# Tuning a nanobody against a DUF4783 protein

The target is a DUF4783 domain-containing protein from Aquiflexum gelatinilyticum.

Target sequence: MKNLPFLFVFLFAIIWFSEANEVRNNTLTINDVFTYFRSGSSKEIARYFDQTVLLNINGKNGDYSKSQAEYILRDFFLKYPPLDFNVLHQAGSPGPTIFYVGSYQSKGEQFRVLIKGNSKSEVLRIFSIDIIKTKI

Starting nanobody, numbered sequentially along its chain: EVQLQASGGGLVQPGGSLRLSCAASGISSEFLLTSWYRQAPGKQREVVATIDFSGDTYYQDSVEGRFTISRDMAKNTVYLQMNSLKPEDTAVYFCNALDLDSDGVEYWGQGTQVTVSS

Computed backbone of the complex, before any changes:
Amino acid sequence: MKNLPFLFVFLFAIIWFSEANEVRNNTLTINDVFTYFRSGSSKEIARYFDQTVLLNINGKNGDYSKSQAEYILRDFFLKYPPLDFNVLHQAGSPGPTIFYVGSYQSKGEQFRVLIKGNSKSEVLRIFSIDIIKTKI
Amino acid sequence: EVQLQASGGGLVQPGGSLRLSCAASGISSEFLLTSWYRQAPGKQREVVATIDFSGDTYYQDSVEGRFTISRDMAKNTVYLQMNSLKPEDTAVYFCNALDLDSDGVEYWGQGTQVTVSS
């Protein structure tokens, strides 16, 4: 056990590296959300939800709990598996709200996605998602 | 050619009201994100109010409860009703539209001056 102190120092460095990566990832949270849209990962997207989320999916809207919103988004991804998701704009918004606009492509269908988050902290909290089928 | 035409600015006393209009021509998209911006002398342009394509509205804290953004889909016109105006609301007001059907093309209107003073 001569190298136990060195092993503990290495483990502490790994822990601090993970903590630093977590902080950096939280600062870049919206890019992770875009990645999760591309993969249809509703569970991962839901980690960024506020306590309640306003969803408007193809004109069906409601105010949902975090867990209800996760399941609704999961059903959307099952029905419309993602082929691609591209961010078109971060639109200007008043106050602490941030708008992100994306294009969601699924087999023969295209959707516009508006993600609304709170930017008061460095951690994005998503409180609304609109998904509207485009006419093209 | 796409054009945004903002109008309705003017000189008003504190506590007065104005209604700004932003008429769009050449845009037939149902997927507009429309905002009112303002720029006071020597300051950066800031977003005051936004209406999304679902009709949800968002306001800067300093104008919430006093300003109301609304949309007339038939006229392709967005309004900003400004009530209880204060001297600090003095600015050039601009409308902006983001057309999501055109790969997120953004359009700006010419500004309209709002002056609030006695």

All structures and binding outcomes here are computed rather than measured, reflecting how a structure prediction model rates each variant's interface.

## Serine 54, tyrosine 59 and aspartate 103 to glycine

In the binder's CDR2, Ser54 hydrogen-bonds to target Asn56 and Asp130, and Tyr59 grazes target Pro94. In CDR3, Asp103 brushes target Leu88 and Arg112. What does removing all three side chains do?

Prediction: The variant scores below the starting design, which remains the incumbent. No reliable pose emerges, but lost hydrogen bonds or a looser backbone could be responsible.

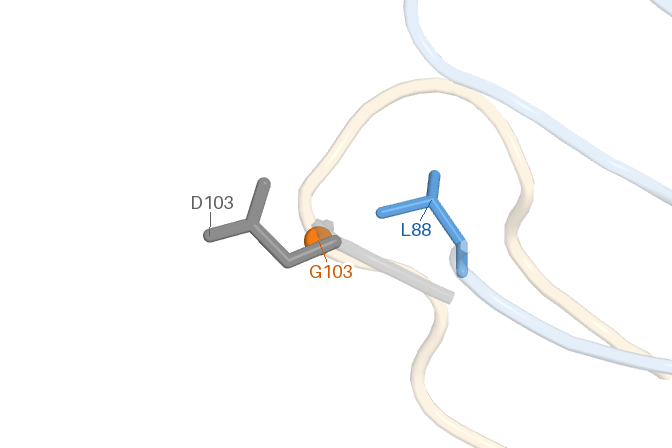
Aspartate 103 to glycine on the earlier pose near target Leu88, with the old side chain gray, the new orange and the target blue. Throughout, dashed lines are the polar contacts of just the one model drawn; only those that persist from model to model count as bonds in the text.

## Threonine 50 to tryptophan, tyrosine 58 to serine

Both CDR2 residues rest against target Phe99. Tyr58 also touches target Pro94, Lys116 and Phe127, hydrogen-bonding to the lysine. How does redistributing their bulk affect binding?

Prediction: Predicted binding is far weaker, and the binder's placement is uncertain. Tryptophan may crowd target Phe99, though the two effects cannot be separated.

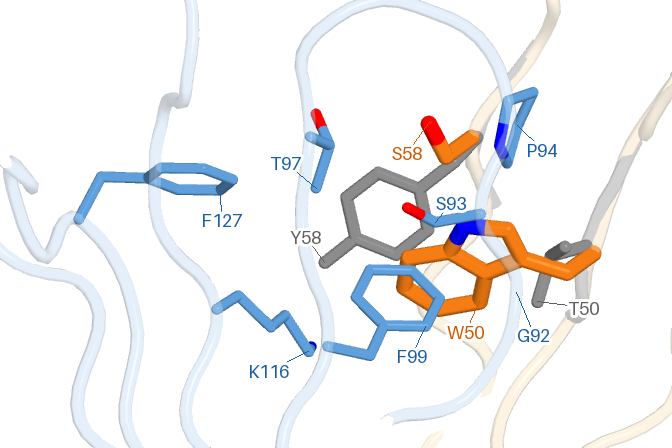
Threonine 50 to tryptophan and tyrosine 58 to serine, on the earlier pose near target Pro94, Phe99 and Lys116.

## Tyrosine 58 to glycine, leucine 98 to proline

Binder Tyr58 covers the patch around target Phe99, while Leu98 in CDR3 leans on target His89. What follows from glycine and proline here?

Prediction: The pair is predicted to be harmful. No dependable pose shows why, but either residue could disturb its loop's backbone.

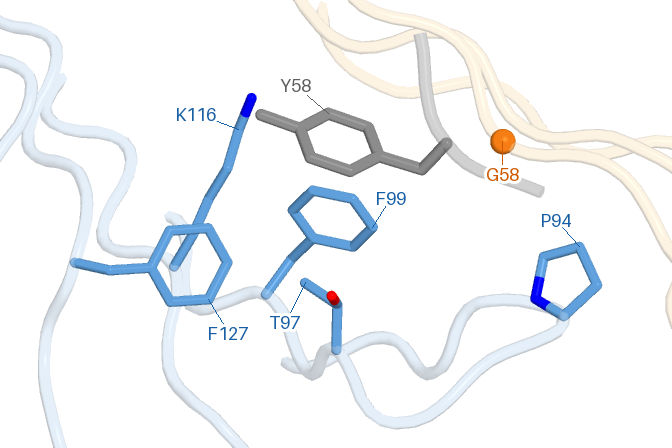
Tyrosine 58 to glycine, beside target Pro94, Phe99 and Lys116.

## Serine 54 to lysine, tyrosine 58 to isoleucine

Binder Ser54 hydrogen-bonds to target Asn56 and Asp130, and binder Tyr58 to target Lys116. How do a positive charge and a branched hydrocarbon compare?

Prediction: The variant scores about level with the incumbent and is not kept. In a shifted pose, Lys54 forms a salt bridge with target Asp130 but sits near target Lys116, while Ile58 meets target Gly92, Thr97 and Phe99. Gains and losses may cancel.

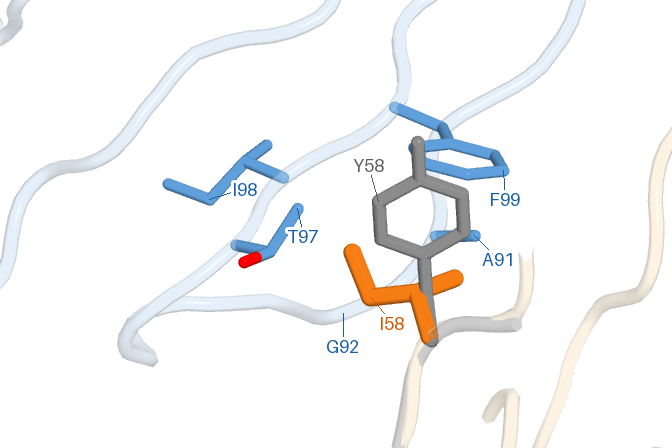
Tyrosine 58 to isoleucine in the new pose, near target Gly92, Thr97 and Phe99.

## Aspartate 99 and aspartate 101 to glutamate

In CDR3, Asp99 has no consistent target contact, and Asp101 only skims target Arg112, Thr134 and Ile136. Does lengthening both matter?

Prediction: This is expected to be a stronger binder, and it becomes the incumbent. Glu101 makes a backbone hydrogen bond with target Arg112, while Glu99 still lacks a steady partner. Either change might settle the loop.

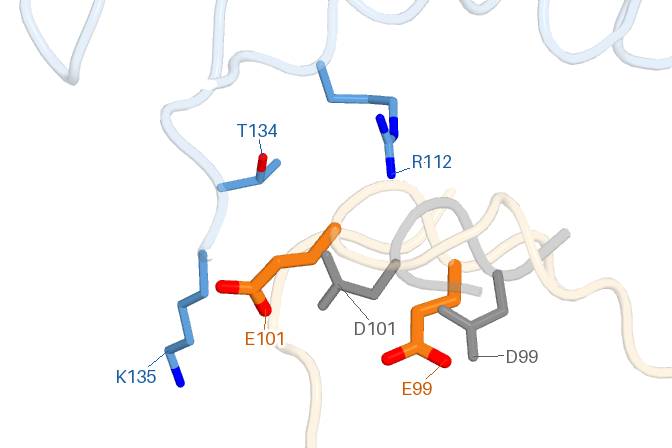
Aspartate 99 and aspartate 101 to glutamate, with target Arg112, Thr134 and Lys135.

## Serine 54 to threonine, leucine 100 to glutamate, glycine 104 to proline

Binder Leu100 lies against target Val101 and Ile132 and shares a backbone hydrogen bond with target Arg112. Binder Ser54 and Gly104 make only glancing contact. What happens when all three change?

Prediction: The variant scores far below the incumbent and has no trustworthy pose. A charge on a hydrophobic patch may be costly, or proline may distort CDR3.

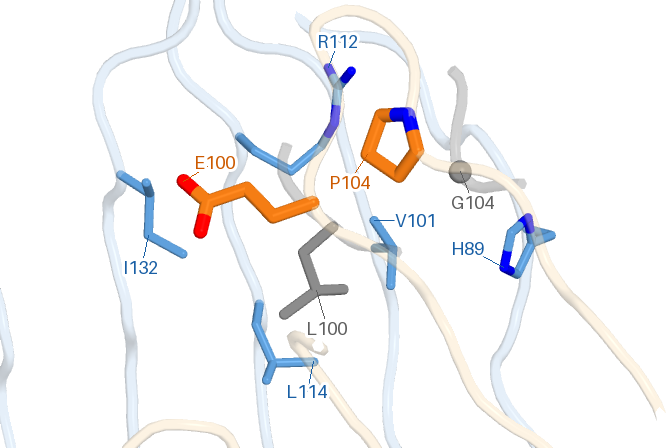
Leucine 100 to glutamate and glycine 104 to proline, on the earlier pose near target Val101, Arg112 and Ile132.

## Phenylalanine 31 to tyrosine, leucine 33 to glutamine, aspartate 103 to alanine

In CDR1, Phe31 touches target Ile132 and Leu33 touches target Phe99; binder Asp103 is peripheral. How does this combination fare?

Prediction: It is predicted to be very harmful, leaving the pose unresolved. Polar glutamine may suit target Phe99 poorly, although that change is not isolated.

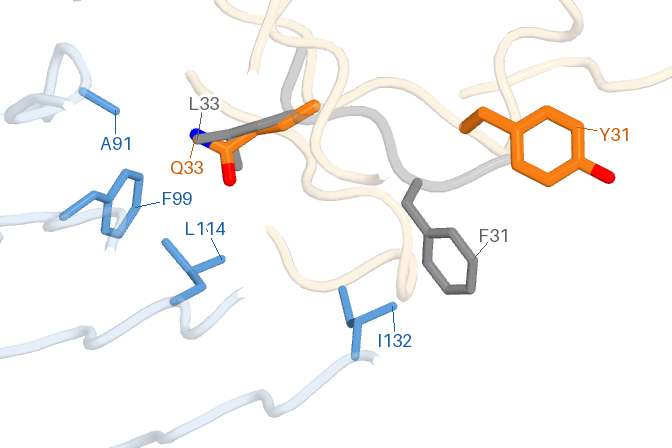
Leucine 33 to glutamine and phenylalanine 31 to tyrosine, on the earlier pose near target Phe99 and Ile132.

## Serine 102 to glycine

Ser102 in CDR3 has a backbone hydrogen bond with target Arg112. Does its side chain matter?

Prediction: Predicted binding is weaker. The bond survives, and binder Tyr58 and Leu100 even gain contacts, so the contacts do not explain the drop.

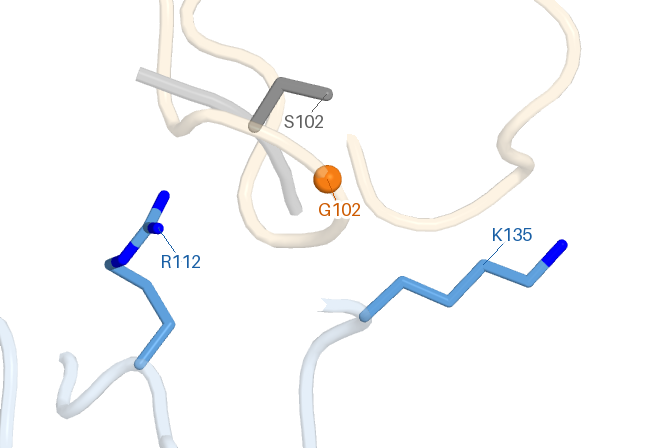
Serine 102 to glycine, beside target Arg112 and Lys135.

## Glutamate 101 to tyrosine

Binder Glu101 also makes a backbone hydrogen bond with target Arg112. What does an aromatic ring do here?

Prediction: A much weaker binder is expected, with no settled pose. The ring may fit badly, or the negative charge may be missed near target Arg112 and Lys135.

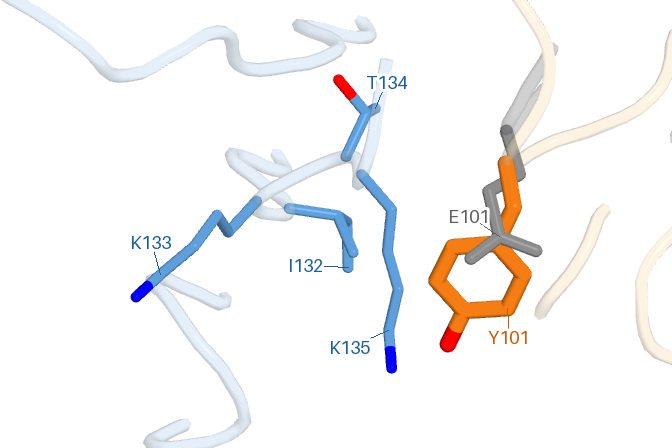
Glutamate 101 to tyrosine, beside target Thr134 and Lys135.

## Serine 28 to isoleucine, tyrosine 58 to serine, serine 102 to glycine

Ser28 in CDR1 has no steady contact, binder Tyr58 covers the patch around target Phe99, and binder Ser102 bonds to target Arg112. What is the joint effect?

Prediction: The variant scores above the incumbent and replaces it. Ser58 still touches target Phe99, Gly102 keeps the backbone bond, and Ile28 finds no steady partner. Binder Leu32, Asp56 and Leu100 gain contacts with target Val101, Lys116 and Arg112 respectively, while binder Phe31 leaves target Ile132 and Leu100 leaves target Val101. Since Gly102 alone scores lower, the benefit probably depends on its companions.

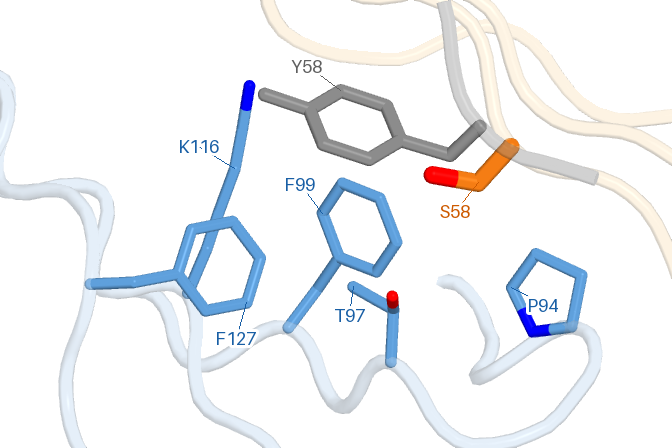
Tyrosine 58 to serine, beside target Pro94, Phe99 and Lys116.

## Leucine 32 to glycine, leucine 33 to isoleucine, glycine 102 to leucine

Binder Leu32 nestles against target Val101, Arg112 and Leu114, and Leu33 against target Phe99 and Leu114. Binder Gly102 bonds to target Arg112. How does reshaping these positions play out?

Prediction: Predicted binding is much weaker, without a reliable pose. Losing Leu32's hydrophobic packing is one plausible cause.

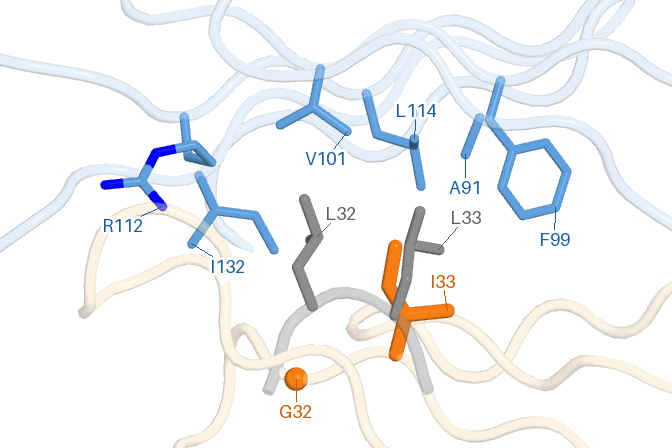
Leucine 32 to glycine and leucine 33 to isoleucine, near target Phe99, Val101 and Leu114.

## Leucine 33 to isoleucine, aspartate 52 to glutamine, glycine 104 to tyrosine

Binder Leu33 contacts target Phe99 and Leu114. Asp52 in CDR2 forms a salt bridge with target Lys116, close to target Asp130, and binder Gly104 grazes target Leu88 and Arg112. What do these replacements bring?

Prediction: The variant scores far below the incumbent and cannot be placed confidently. Glutamine forfeits the salt bridge, but altered branching or added bulk could also contribute.

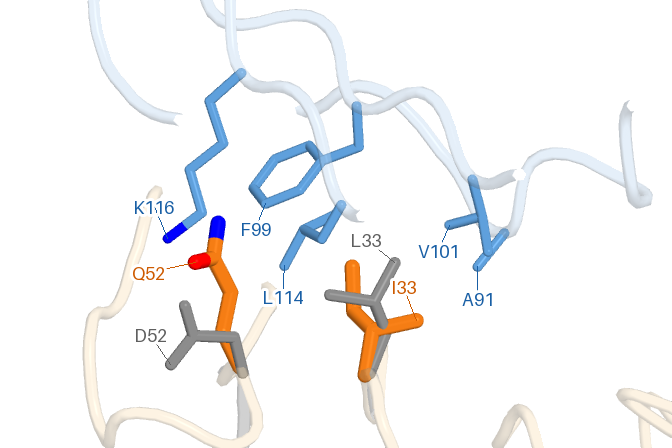
Leucine 33 to isoleucine and aspartate 52 to glutamine, on the earlier pose near target Phe99, Leu114 and Lys116.

## Leucine 33 to tryptophan, leucine 98 to methionine

Binder Leu33 sits on target Phe99 and Leu114, and binder Leu98 now on target Val101. How do other hydrophobic shapes compare?

Prediction: They are predicted to be very harmful together, with no clear pose. Tryptophan may be too large, though methionine could share the blame.

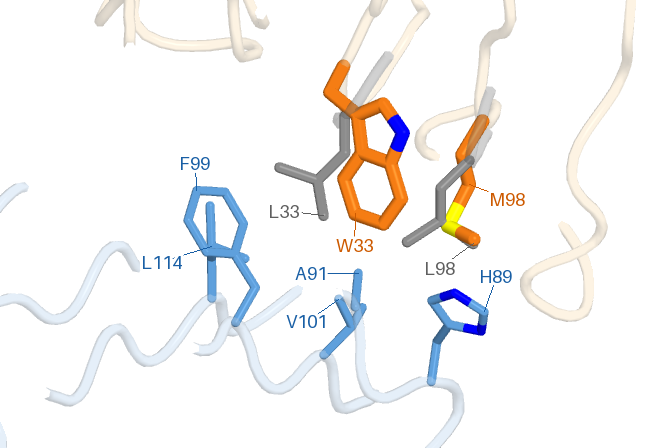
Leucine 33 to tryptophan and leucine 98 to methionine, near target His89, Phe99 and Val101.

## Glutamate 101 to isoleucine

Binder Glu101 now rests on target Thr134 and hydrogen-bonds to the backbone of target Lys135. What happens with a nonpolar residue?

Prediction: A weaker binder is expected. Ile101 merely brushes target Arg112, suggesting that glutamate's reach and polarity matter.

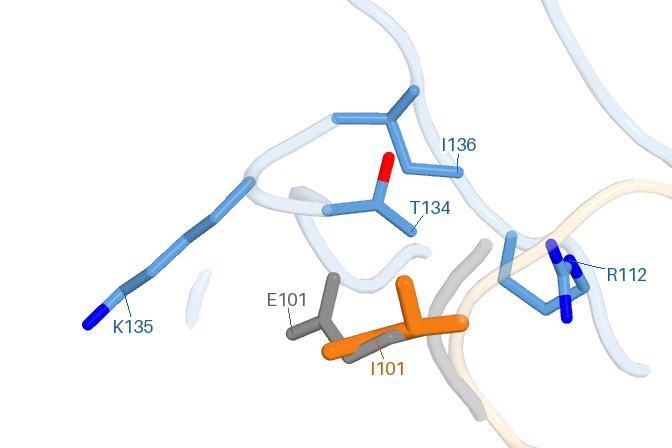
Glutamate 101 to isoleucine, beside target Arg112, Thr134 and Lys135.

## Leucine 98 to glutamate

Binder Leu98 touches target Val101. What happens with a charged residue?

Prediction: The change is predicted to be helpful and is carried forward. Glu98 lies against target His89 and hydrogen-bonds to it, as binder Glu106 loses its own bond there. Binder Ser58 also reaches target Pro94. The histidine plausibly favors a partner offering both packing and polarity.

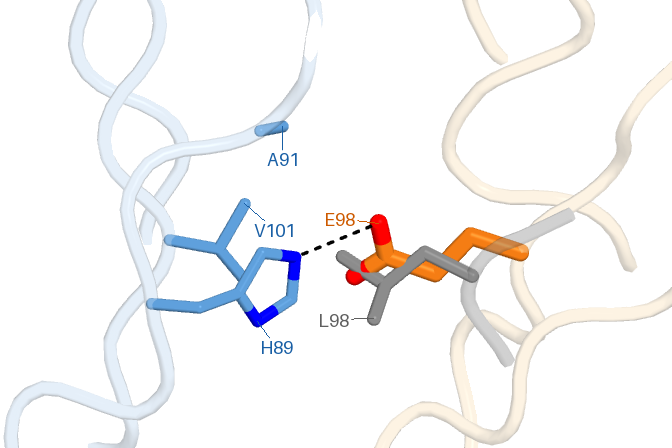
Leucine 98 to glutamate, beside target His89 and Val101.

## Aspartate 56 to leucine

Asp56 in CDR2 forms a salt bridge with target Lys116. What does trading charge for hydrocarbon do?

Prediction: The change is predicted to be harmless, but the incumbent stays. Leu56 meets target Leu54, and target Asp130 gains a hydrogen bond from binder Ser54 while losing binder Phe53. The new contacts may offset the lost ones.

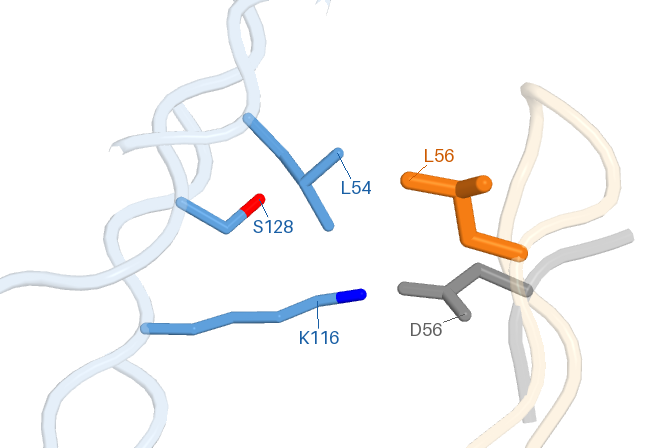
Aspartate 56 to leucine, beside target Leu54 and Lys116.

## What this target wants

The best design carries serine 28 to isoleucine, tyrosine 58 to serine, leucine 98 to glutamate, aspartates 99 and 101 to glutamate, and serine 102 to glycine. Its interface is confidently modelled, and predicted binding is far stronger than at the start.

Final sequence: EVQLQASGGGLVQPGGSLRLSCAASGIISEFLLTSWYRQAPGKQREVVATIDFSGDTSYQDSVEGRFTISRDMAKNTVYLQMNSLKPEDTAVYFCNAEELEGDGVEYWGQGTQVTVSS

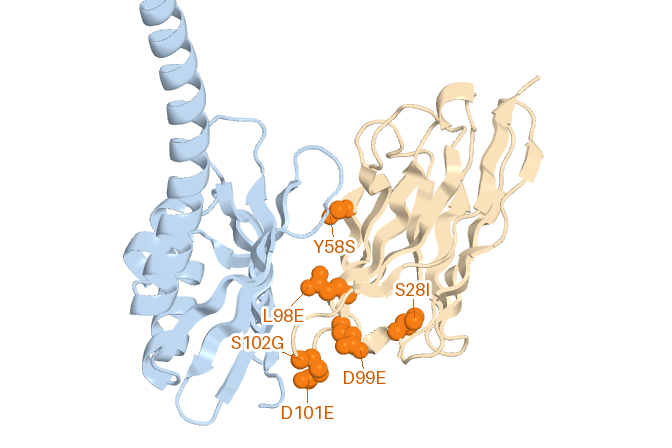
The final complex, with the target pale blue, the binder pale orange and changed side chains as orange spheres.

The predictions favor hydrophobic cover over the target's strands, with binder Leu32, Leu33, Phe53 and Leu100 spanning target Phe99, Val101, Leu114 and Ile132. Framework Val47 rests on the target loop from Gly92 to Pro94.

Around this core, they favor acidic binder residues: Glu98 at target His89 and Glu101 at target Thr134 and Lys135, both supported by single changes, and less certainly Asp52 at target Lys116. CDR3 also holds target Arg112 through backbone hydrogen bonds. Binder position 56 accepts leucine, and position 58 can lose its ring in some combinations.

The predictions argue against tyrosine or isoleucine at binder position 101, and against glycine at 102 on its own. Replacing binder Leu32, Leu33, Asp52 or Leu100 also looks risky, though that evidence comes only from combined changes.